A glutamate on one of the target's helices brings a negative charge to an otherwise largely greasy patch beside a β-strand. This site belongs to a bacterial archease domain-containing protein, and the binder designed against it was a nanobody. Every structure and binding outcome described here was computed, not measured.

Target sequence: MTYRFVPHTADIRASIEAPTFRRLLEDLVQVLRELVAGDRPVQPHTARVIAVQAPDPPELLLALSREILDAFQLDGFVPARLEIDTLTQPPEPPSLRGRVLGEQFDPARHETQPEIKAVTRHGLVAEPTTEGWRAALLFDV

Starting nanobody: QVQLQESGGGLVQAGGSLRLSCAASGSTVSKNRVTWYRQAPGKQREWVATMTLGGFNLYASSVEGRFTLSRDNAKNTVYLQMNSLKPEDTAVYYCNLREDGVDYWGQGTQVTVSS

This is the structural model for those sequences.
Amino acid sequence: MTYRFVPHTADIRASIEAPTFRRLLEDLVQVLRELVAGDRPVQPHTARVIAVQAPDPPELLLALSREILDAFQLDGFVPARLEIDTLTQPPEPPSLRGRVLGEQFDPARHETQPEIKAVTRHGLVAEPTTEGWRAALLFDV
Amino acid sequence: QVQLQESGGGLVQAGGSLRLSCAASGSTVSKNRVTWYRQAPGKQREWVATMTLGGFNLYASSVEGRFTLSRDNAKNTVYLQMNSLKPEDTAVYYCNLREDGVDYWGQGTQVTVSS
């Protein structure tokens, strides 16, 4: 019995727990990788420069997610991982600069997924915990 | 060789809670993707939640904020904590484990939510 994971009419909520703010952002890019390519390997063949800043951590996650989803939707760029050169985190307004490694989407190697229309502010969370950080994001399908 | 056993289903009133378990043998839950699906009578099987290899979780919007995945590696078991249950959650819940591109399925556990 084989089923394709395709929630055509259902939005997707991602939940992340990480020991540091840096790792939270790296894990967010792994969520995006999963959403656009499924569980298939993604090779770090090319790099795209990324720089985002925001007034607070939830808005930073939103900005990062939107940048990467736009790159996929407009250019077919599939993210493999995030490499951060500089990171500012609370209590300062958060920002990051670095690159996203990835490759061109290839239907022979990547699993086609439902198109993500948007990342929304509904239920958007990114906050410290006693064990590090947690985040929740809602993706419109 | 890989076997999955779901448990924890039952009858519960709306607003109640249940915790489903998916115990695996012949494979390791911490090293493989584990997914919950559900199927209501007369409906197609619906994706519910996935515990991925990356240590993050994905949830269908229909279970928005009510269901939570967790794992106990010592028991080789994945849990689905279901809170604030609604009659619409009534279904047979299936656990799926994907190892090396092969899907393995449990036999399912019935969840019935009465109003």

Residues are numbered sequentially along each chain, not by an antibody scheme. In the starting model, the nanobody's CDR2 ran along the target's strand, with backbone hydrogen bonds from Asn57 to target Ser15 and from Tyr59 to target Arg13. Binder Phe56 and Leu58 lay against the greasy patch, and binder Arg33, in CDR1, formed a salt bridge with the glutamate, Glu34. All replacements were made in the binder, each candidate building on the running best.

## Candidate 1

Arg33 to His with Leu58 to Phe ranked lower than the start. Arginine had paired with target Glu34, while leucine had touched target Ile12 and Ala14. The candidate could not be placed reliably, so its new contacts were unknown, and it was dropped.

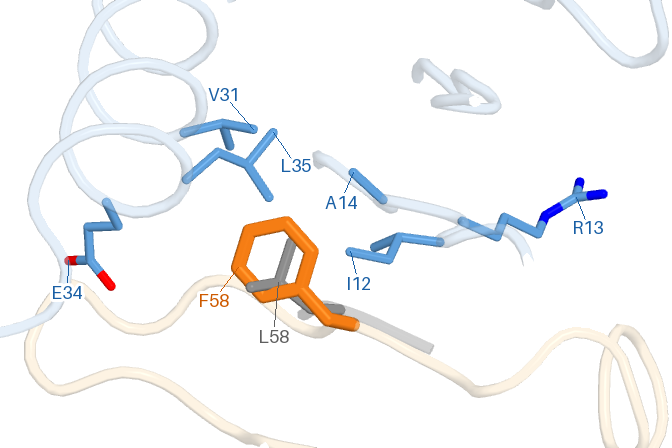
Leu58 to Phe near target Ile12, Ala14 and Val31, with the old side chain gray, the new one orange and target residues blue. Dashes in these pictures mark polar contacts in a single prediction; the text goes by what most predictions agree on, which may be fewer bonds.

## Candidate 2

Phe56 to Tyr and Asn57 to Tyr together underperformed in silico. Phe56 had nestled against target Ile16, Gln30, Val31 and Glu34. Tyrosine keeps that ring and adds a hydroxyl, but no dependable binding geometry emerged to explain why the pair fell short.

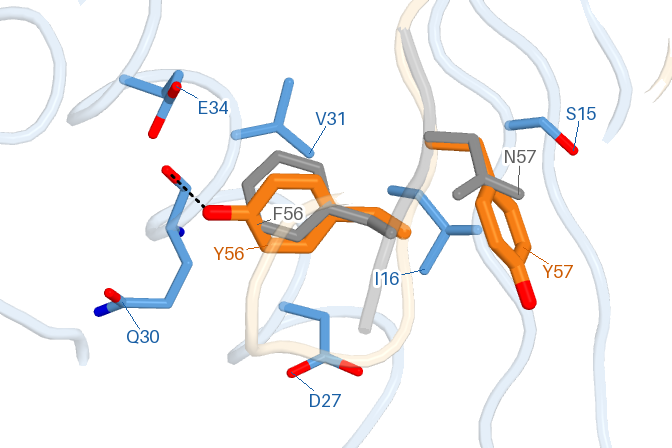
Phe56 to Tyr and Asn57 to Tyr beside target Ser15, Ile16 and Glu34.

## Candidate 3

With Arg33 to Ser and Phe56 to Ala, the nanobody was predicted to bind more weakly. Its placement was uncertain, plausibly because these small side chains gave up both the charge pairing with target Glu34 and the ring that covered target Ile16 and Val31.

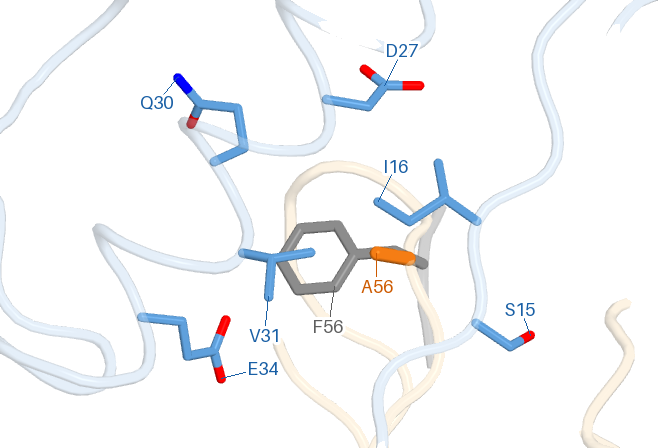
Phe56 to Ala near target Ile16, Gln30 and Val31.

## Candidate 4

Asn57 to Leu plus Leu58 to Tyr was expected to give a weaker binder. The model settled on no clear arrangement. One possibility is that tyrosine's hydroxyl was poorly suited to the nonpolar surface of target Ile12 and Ala14, where leucine had rested.

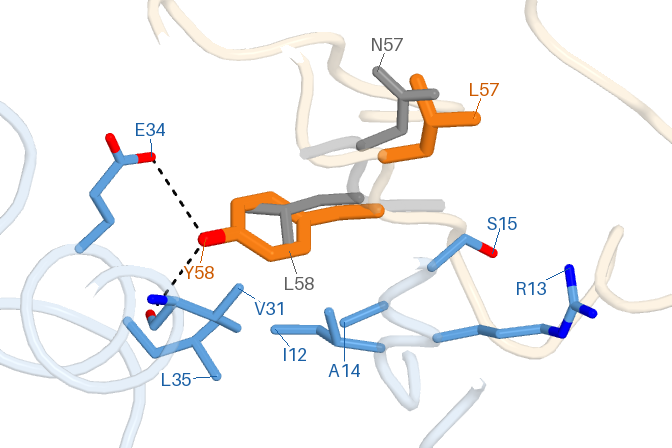
Asn57 to Leu and Leu58 to Tyr along target Ile12, Ala14 and Ser15.

## Candidate 5

Thr52 to Leu, combined with Leu58 to Tyr, ranked lower, leaving the start as the running best. Thr52 had only grazed target Glu34, and the new contacts could not be established. A second loss with Tyr58 cast suspicion on that residue, though it was never tested alone.

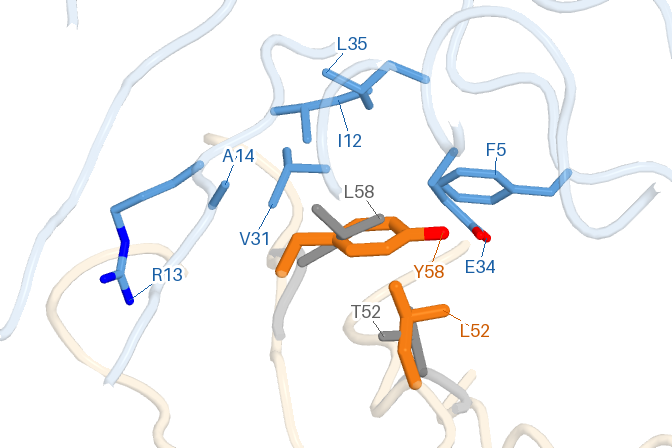
Thr52 to Leu and Leu58 to Tyr, overlaid on the earlier pose near target Ile12, Val31 and Glu34.

## Candidate 6

Thr52 to Pro, Phe56 to Tyr, Asn57 to Tyr and Leu58 to Phe outperformed the start in silico by a wide margin and became the running best.

Pro52 pressed against target Glu34, and Tyr56 hydrogen-bonded to that glutamate while still covering target Ile16, Gln30 and Val31. Tyr57 kept its backbone bond and laid its side chain over target Ser15 and Glu17. Phe58 retained leucine's contacts and reached further, to Val31, Glu34 and Leu35 on the target's helix. Binder Arg33 also gained a salt bridge to target Asp39.

The three aromatic replacements had all appeared in losing candidates, so their value seemed to depend on context. Proline may have stiffened the loop in a useful shape, but its contribution was not isolated.

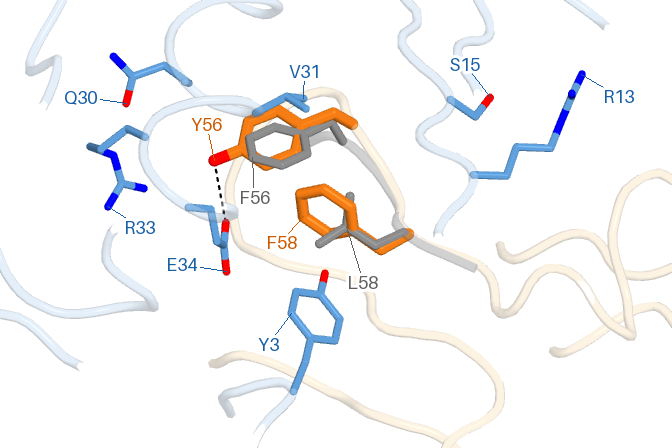
Phe56 to Tyr and Leu58 to Phe near target Gln30, Val31 and Glu34.

## Candidate 7

Gly55 to Tyr with Tyr57 to Gln was predicted to destabilize the complex relative to the running best. Both positions kept their backbone bonds to the target's strand, but Tyr55 added no contact and Gln57 no longer covered target Ser15 and Glu17. Binder Ser61 also lost a hydrogen bond to the backbone of target Asp11.

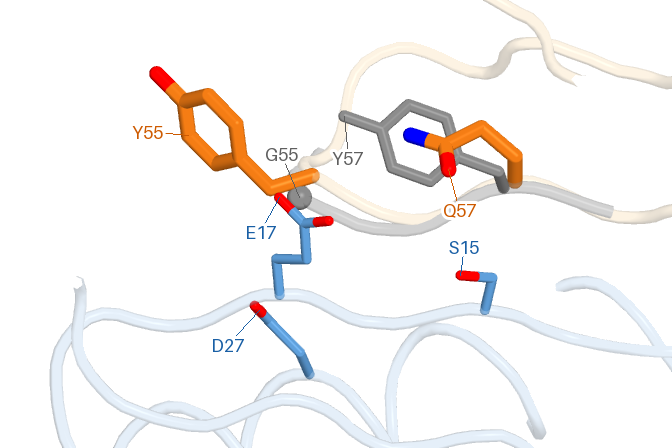
Gly55 to Tyr and Tyr57 to Gln beside target Ser15 and Glu17.

## Candidate 8

Two reversions, Tyr57 to Asn and Phe58 to Leu, ranked lower. Asparagine held only the backbone bond, leucine fell short of target Val31 and Leu35, and binder Pro52 slipped off target Glu34. A new hydrogen bond from binder Tyr56 to the backbone of target Gln30 apparently did not compensate. The two rings therefore helped as a pair, probably by burying more surface.

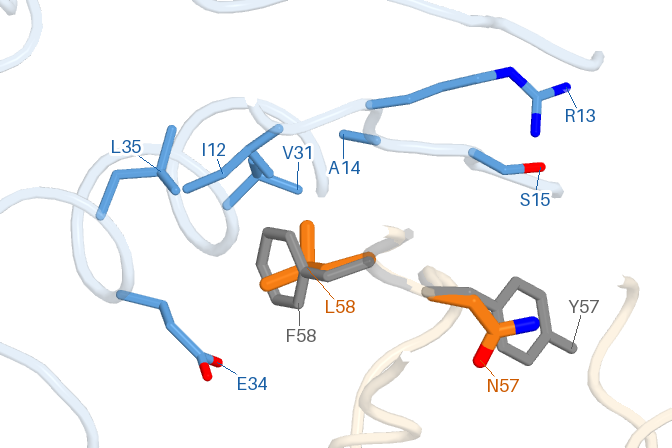
Tyr57 to Asn and Phe58 to Leu near target Ser15, Val31 and Leu35.

## Candidate 9

Arg33 to Tyr, Tyr56 to Lys, Tyr57 to Phe and Tyr59 to Lys underperformed severely in silico, without a credible docked structure. The set removed the charge that paired with target Glu34 and Asp39 and put a lysine where a ring had covered target Ile16 and Val31. Either could have been costly.

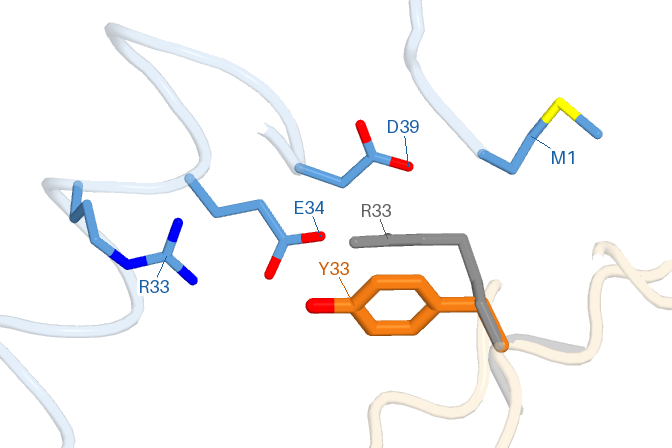
Arg33 to Tyr, overlaid on the earlier pose near target Glu34 and Asp39.

## Candidate 10

The candidate carrying Tyr56 to Trp and Phe58 to Gln was expected to be a much weaker binder. No trustworthy geometry was found. Tryptophan may have been too bulky for the space between the target's strand and helix, and polar glutamine seemed a poor substitute for a ring against target Ile12, Val31 and Leu35.

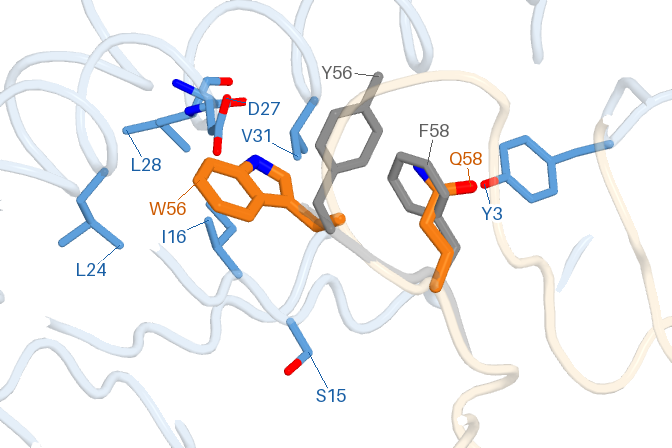
Tyr56 to Trp and Phe58 to Gln, overlaid on the earlier pose near target Ile16, Leu28 and Val31.

## Candidate 11

Pro52 to Ser with Tyr56 to Thr ranked far lower. Both original residues had touched target Glu34. The new contacts were unresolved, but serine would loosen the loop, and threonine was probably too short to span target Ile16 and Val31 as tyrosine had.

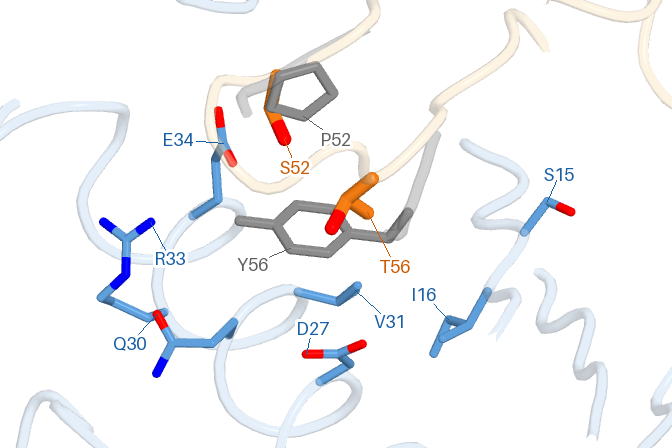
Pro52 to Ser and Tyr56 to Thr, overlaid on the earlier pose near target Ile16, Val31 and Glu34.

## Candidate 12

Thr50 to Leu, Gly55 to Val, Tyr57 to Pro and Asn96 to Pro were together predicted to destabilize the complex greatly, and the binding mode was indeterminate. Thr50 and Asn96 had scarcely met the target, whereas Gly55 and Tyr57 had bonded to the backbone of its Glu17 and Ser15. Proline lacks an amide hydrogen, so Pro57 may have broken this strand pairing.

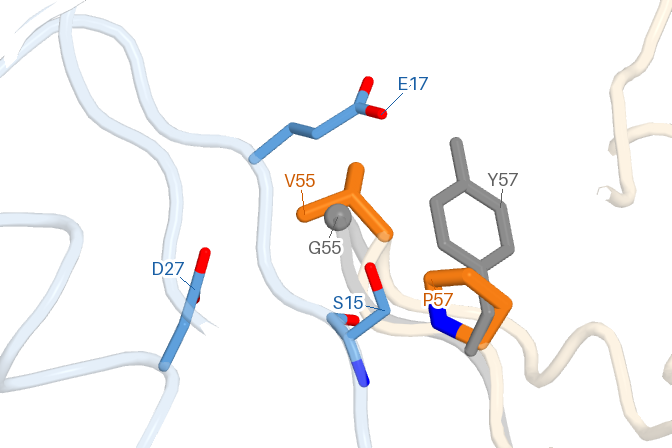
Gly55 to Val and Tyr57 to Pro, overlaid on the earlier pose beside target Ser15 and Glu17.

## Candidate 13

Tyr57 to Leu plus Asn96 to Trp was predicted to bind far more weakly. Tyr57 had covered target Ser15 and Glu17, while Asn96, in CDR3, had merely brushed target Met1. With no reliable placement, the contacts could not show whether the lost ring or the added bulk was responsible.

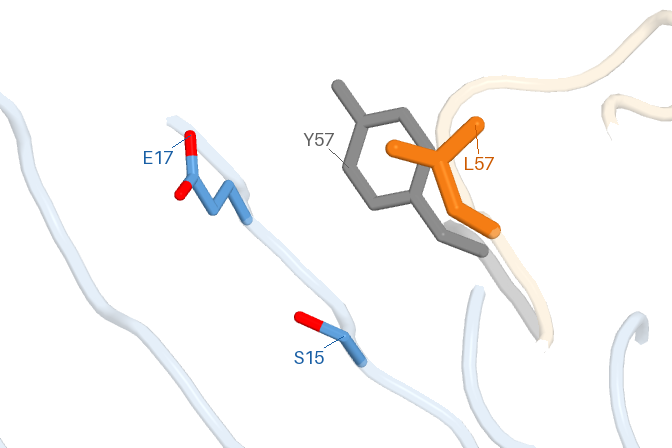
Tyr57 to Leu beside target Ser15 and Glu17.

## Candidate 14

Gly55 to Asn and Tyr59 to Thr ranked higher, and both were carried forward. The backbone bonds to target Glu17 and Arg13 persisted, but position 59 stopped touching target Ser15, and binder Glu64 lost its salt bridge with target Arg13. The contacts did not explain the gain, although threonine's general preference for β-strands may have helped.

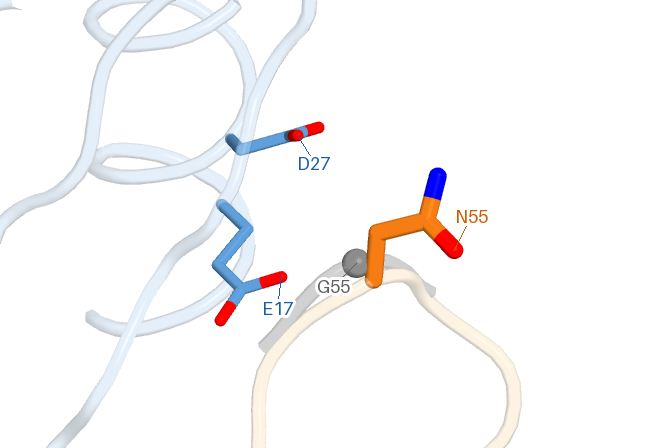
Gly55 to Asn near target Glu17 and Asp27.

## Candidate 15

Tyr57 to Leu with Thr59 to Tyr ranked about level with the running best, which was retained. Both backbone bonds survived. Leu57 gave up side-chain contact with target Ser15 and binder Ser61 lost a bond to target Asp11, while binder Glu64 regained its salt bridge with target Arg13. Leucine was thus tolerable here, hinting that Trp96 had been the problem in candidate 13, although the backgrounds differed.

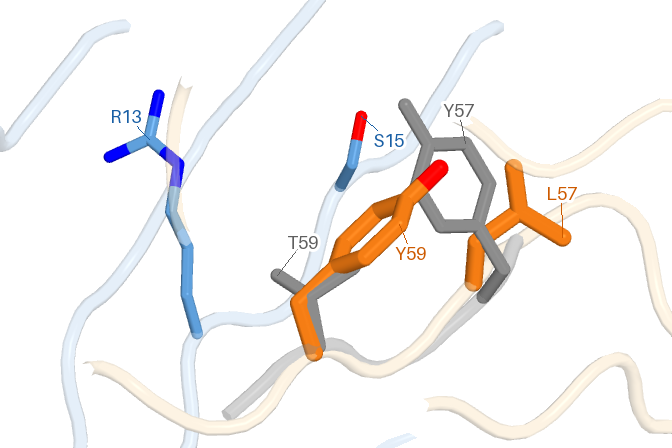
Tyr57 to Leu and Thr59 to Tyr along target Arg13 and Ser15.

## Candidate 16

Lys31 to Glu together with Arg33 to His outperformed the running best in silico and took its place. Neither residue at binder position 31 made lasting contact with the target. His33 traded arginine's two salt bridges for a hydrogen bond to target Glu34 and still leaned on target Asp39. The contacts offered no clear reason for the improvement, but those salt bridges were evidently dispensable here.

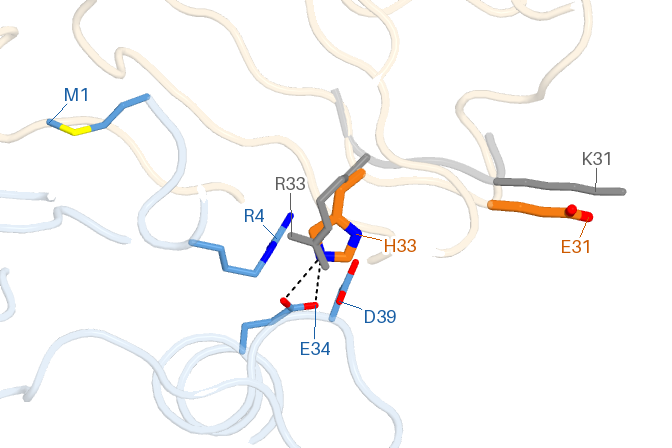
Lys31 to Glu and Arg33 to His near target Arg4, Glu34 and Asp39.

## Candidate 17

His33 to Tyr, Tyr56 to Arg, Thr59 to Ile and Asp103 to Gln gave what was expected to be a far weaker binder, with no convincing placement. Asp103 had made no stable contact, but His33 had bonded to target Glu34, and Tyr56 had touched target Ile16, Asp27, Gln30, Val31 and Glu34. Losing that ring was a plausible cause, though not an isolated one.

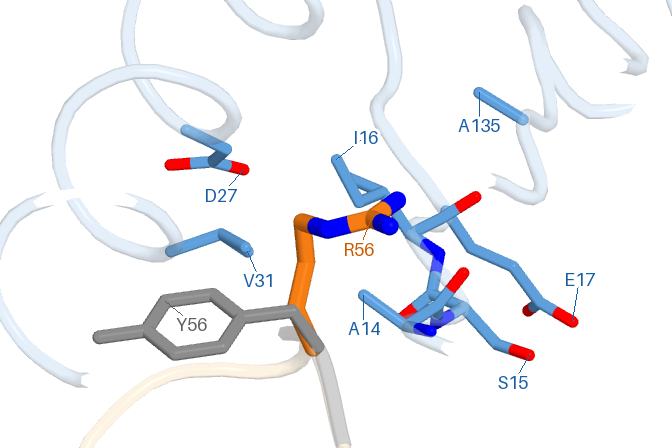
Tyr56 to Arg, overlaid on the earlier pose near target Ile16, Asp27 and Val31.

## The resulting design

Candidate 16 was the overall best, ranking far higher than the start with a confidently predicted interface. It carried Glu31, His33, Pro52, Asn55, Tyr56, Tyr57, Phe58 and Thr59.

Final nanobody: QVQLQESGGGLVQAGGSLRLSCAASGSTVSENHVTWYRQAPGKQREWVATMPLGNYYFTASSVEGRFTLSRDNAKNTVYLQMNSLKPEDTAVYYCNLREDGVDYWGQGTQVTVSS

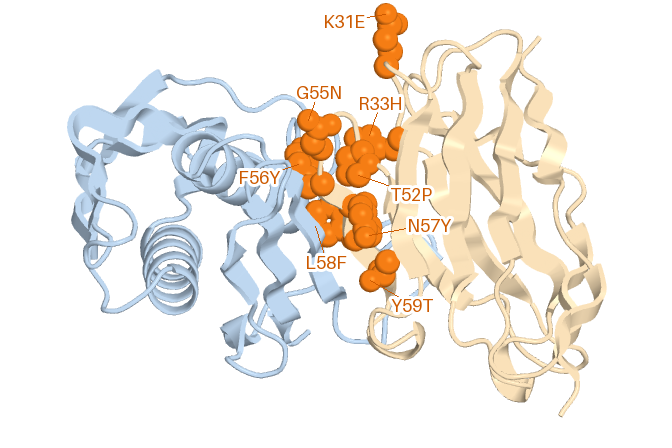
The final complex, with the target pale blue, the binder pale orange and side chains that differ from the start as orange spheres.

The predictions favored a CDR2 that paired with the target's strand, binder positions 55, 57, 59 and 61 making backbone bonds to target Glu17, Ser15, Arg13 and Asp11. Between them, they favored two aromatic rings: Tyr56 against target Ile16 and the helix, and Phe58 spanning target Ile12, Ala14, Val31 and Leu35. Around target Glu34, the preferred combination was a compact Pro52 and a hydrogen-bonding His33, with no positive charge required at position 33. Asn55 and Thr59 did well together, and position 57 favored tyrosine but could accept leucine.

The predictions disfavored candidates with small, charged or oversized residues at binder position 56, polar groups at 58, or proline within the paired strand. Because replacements always came in groups, these preferences were best supported as combinations.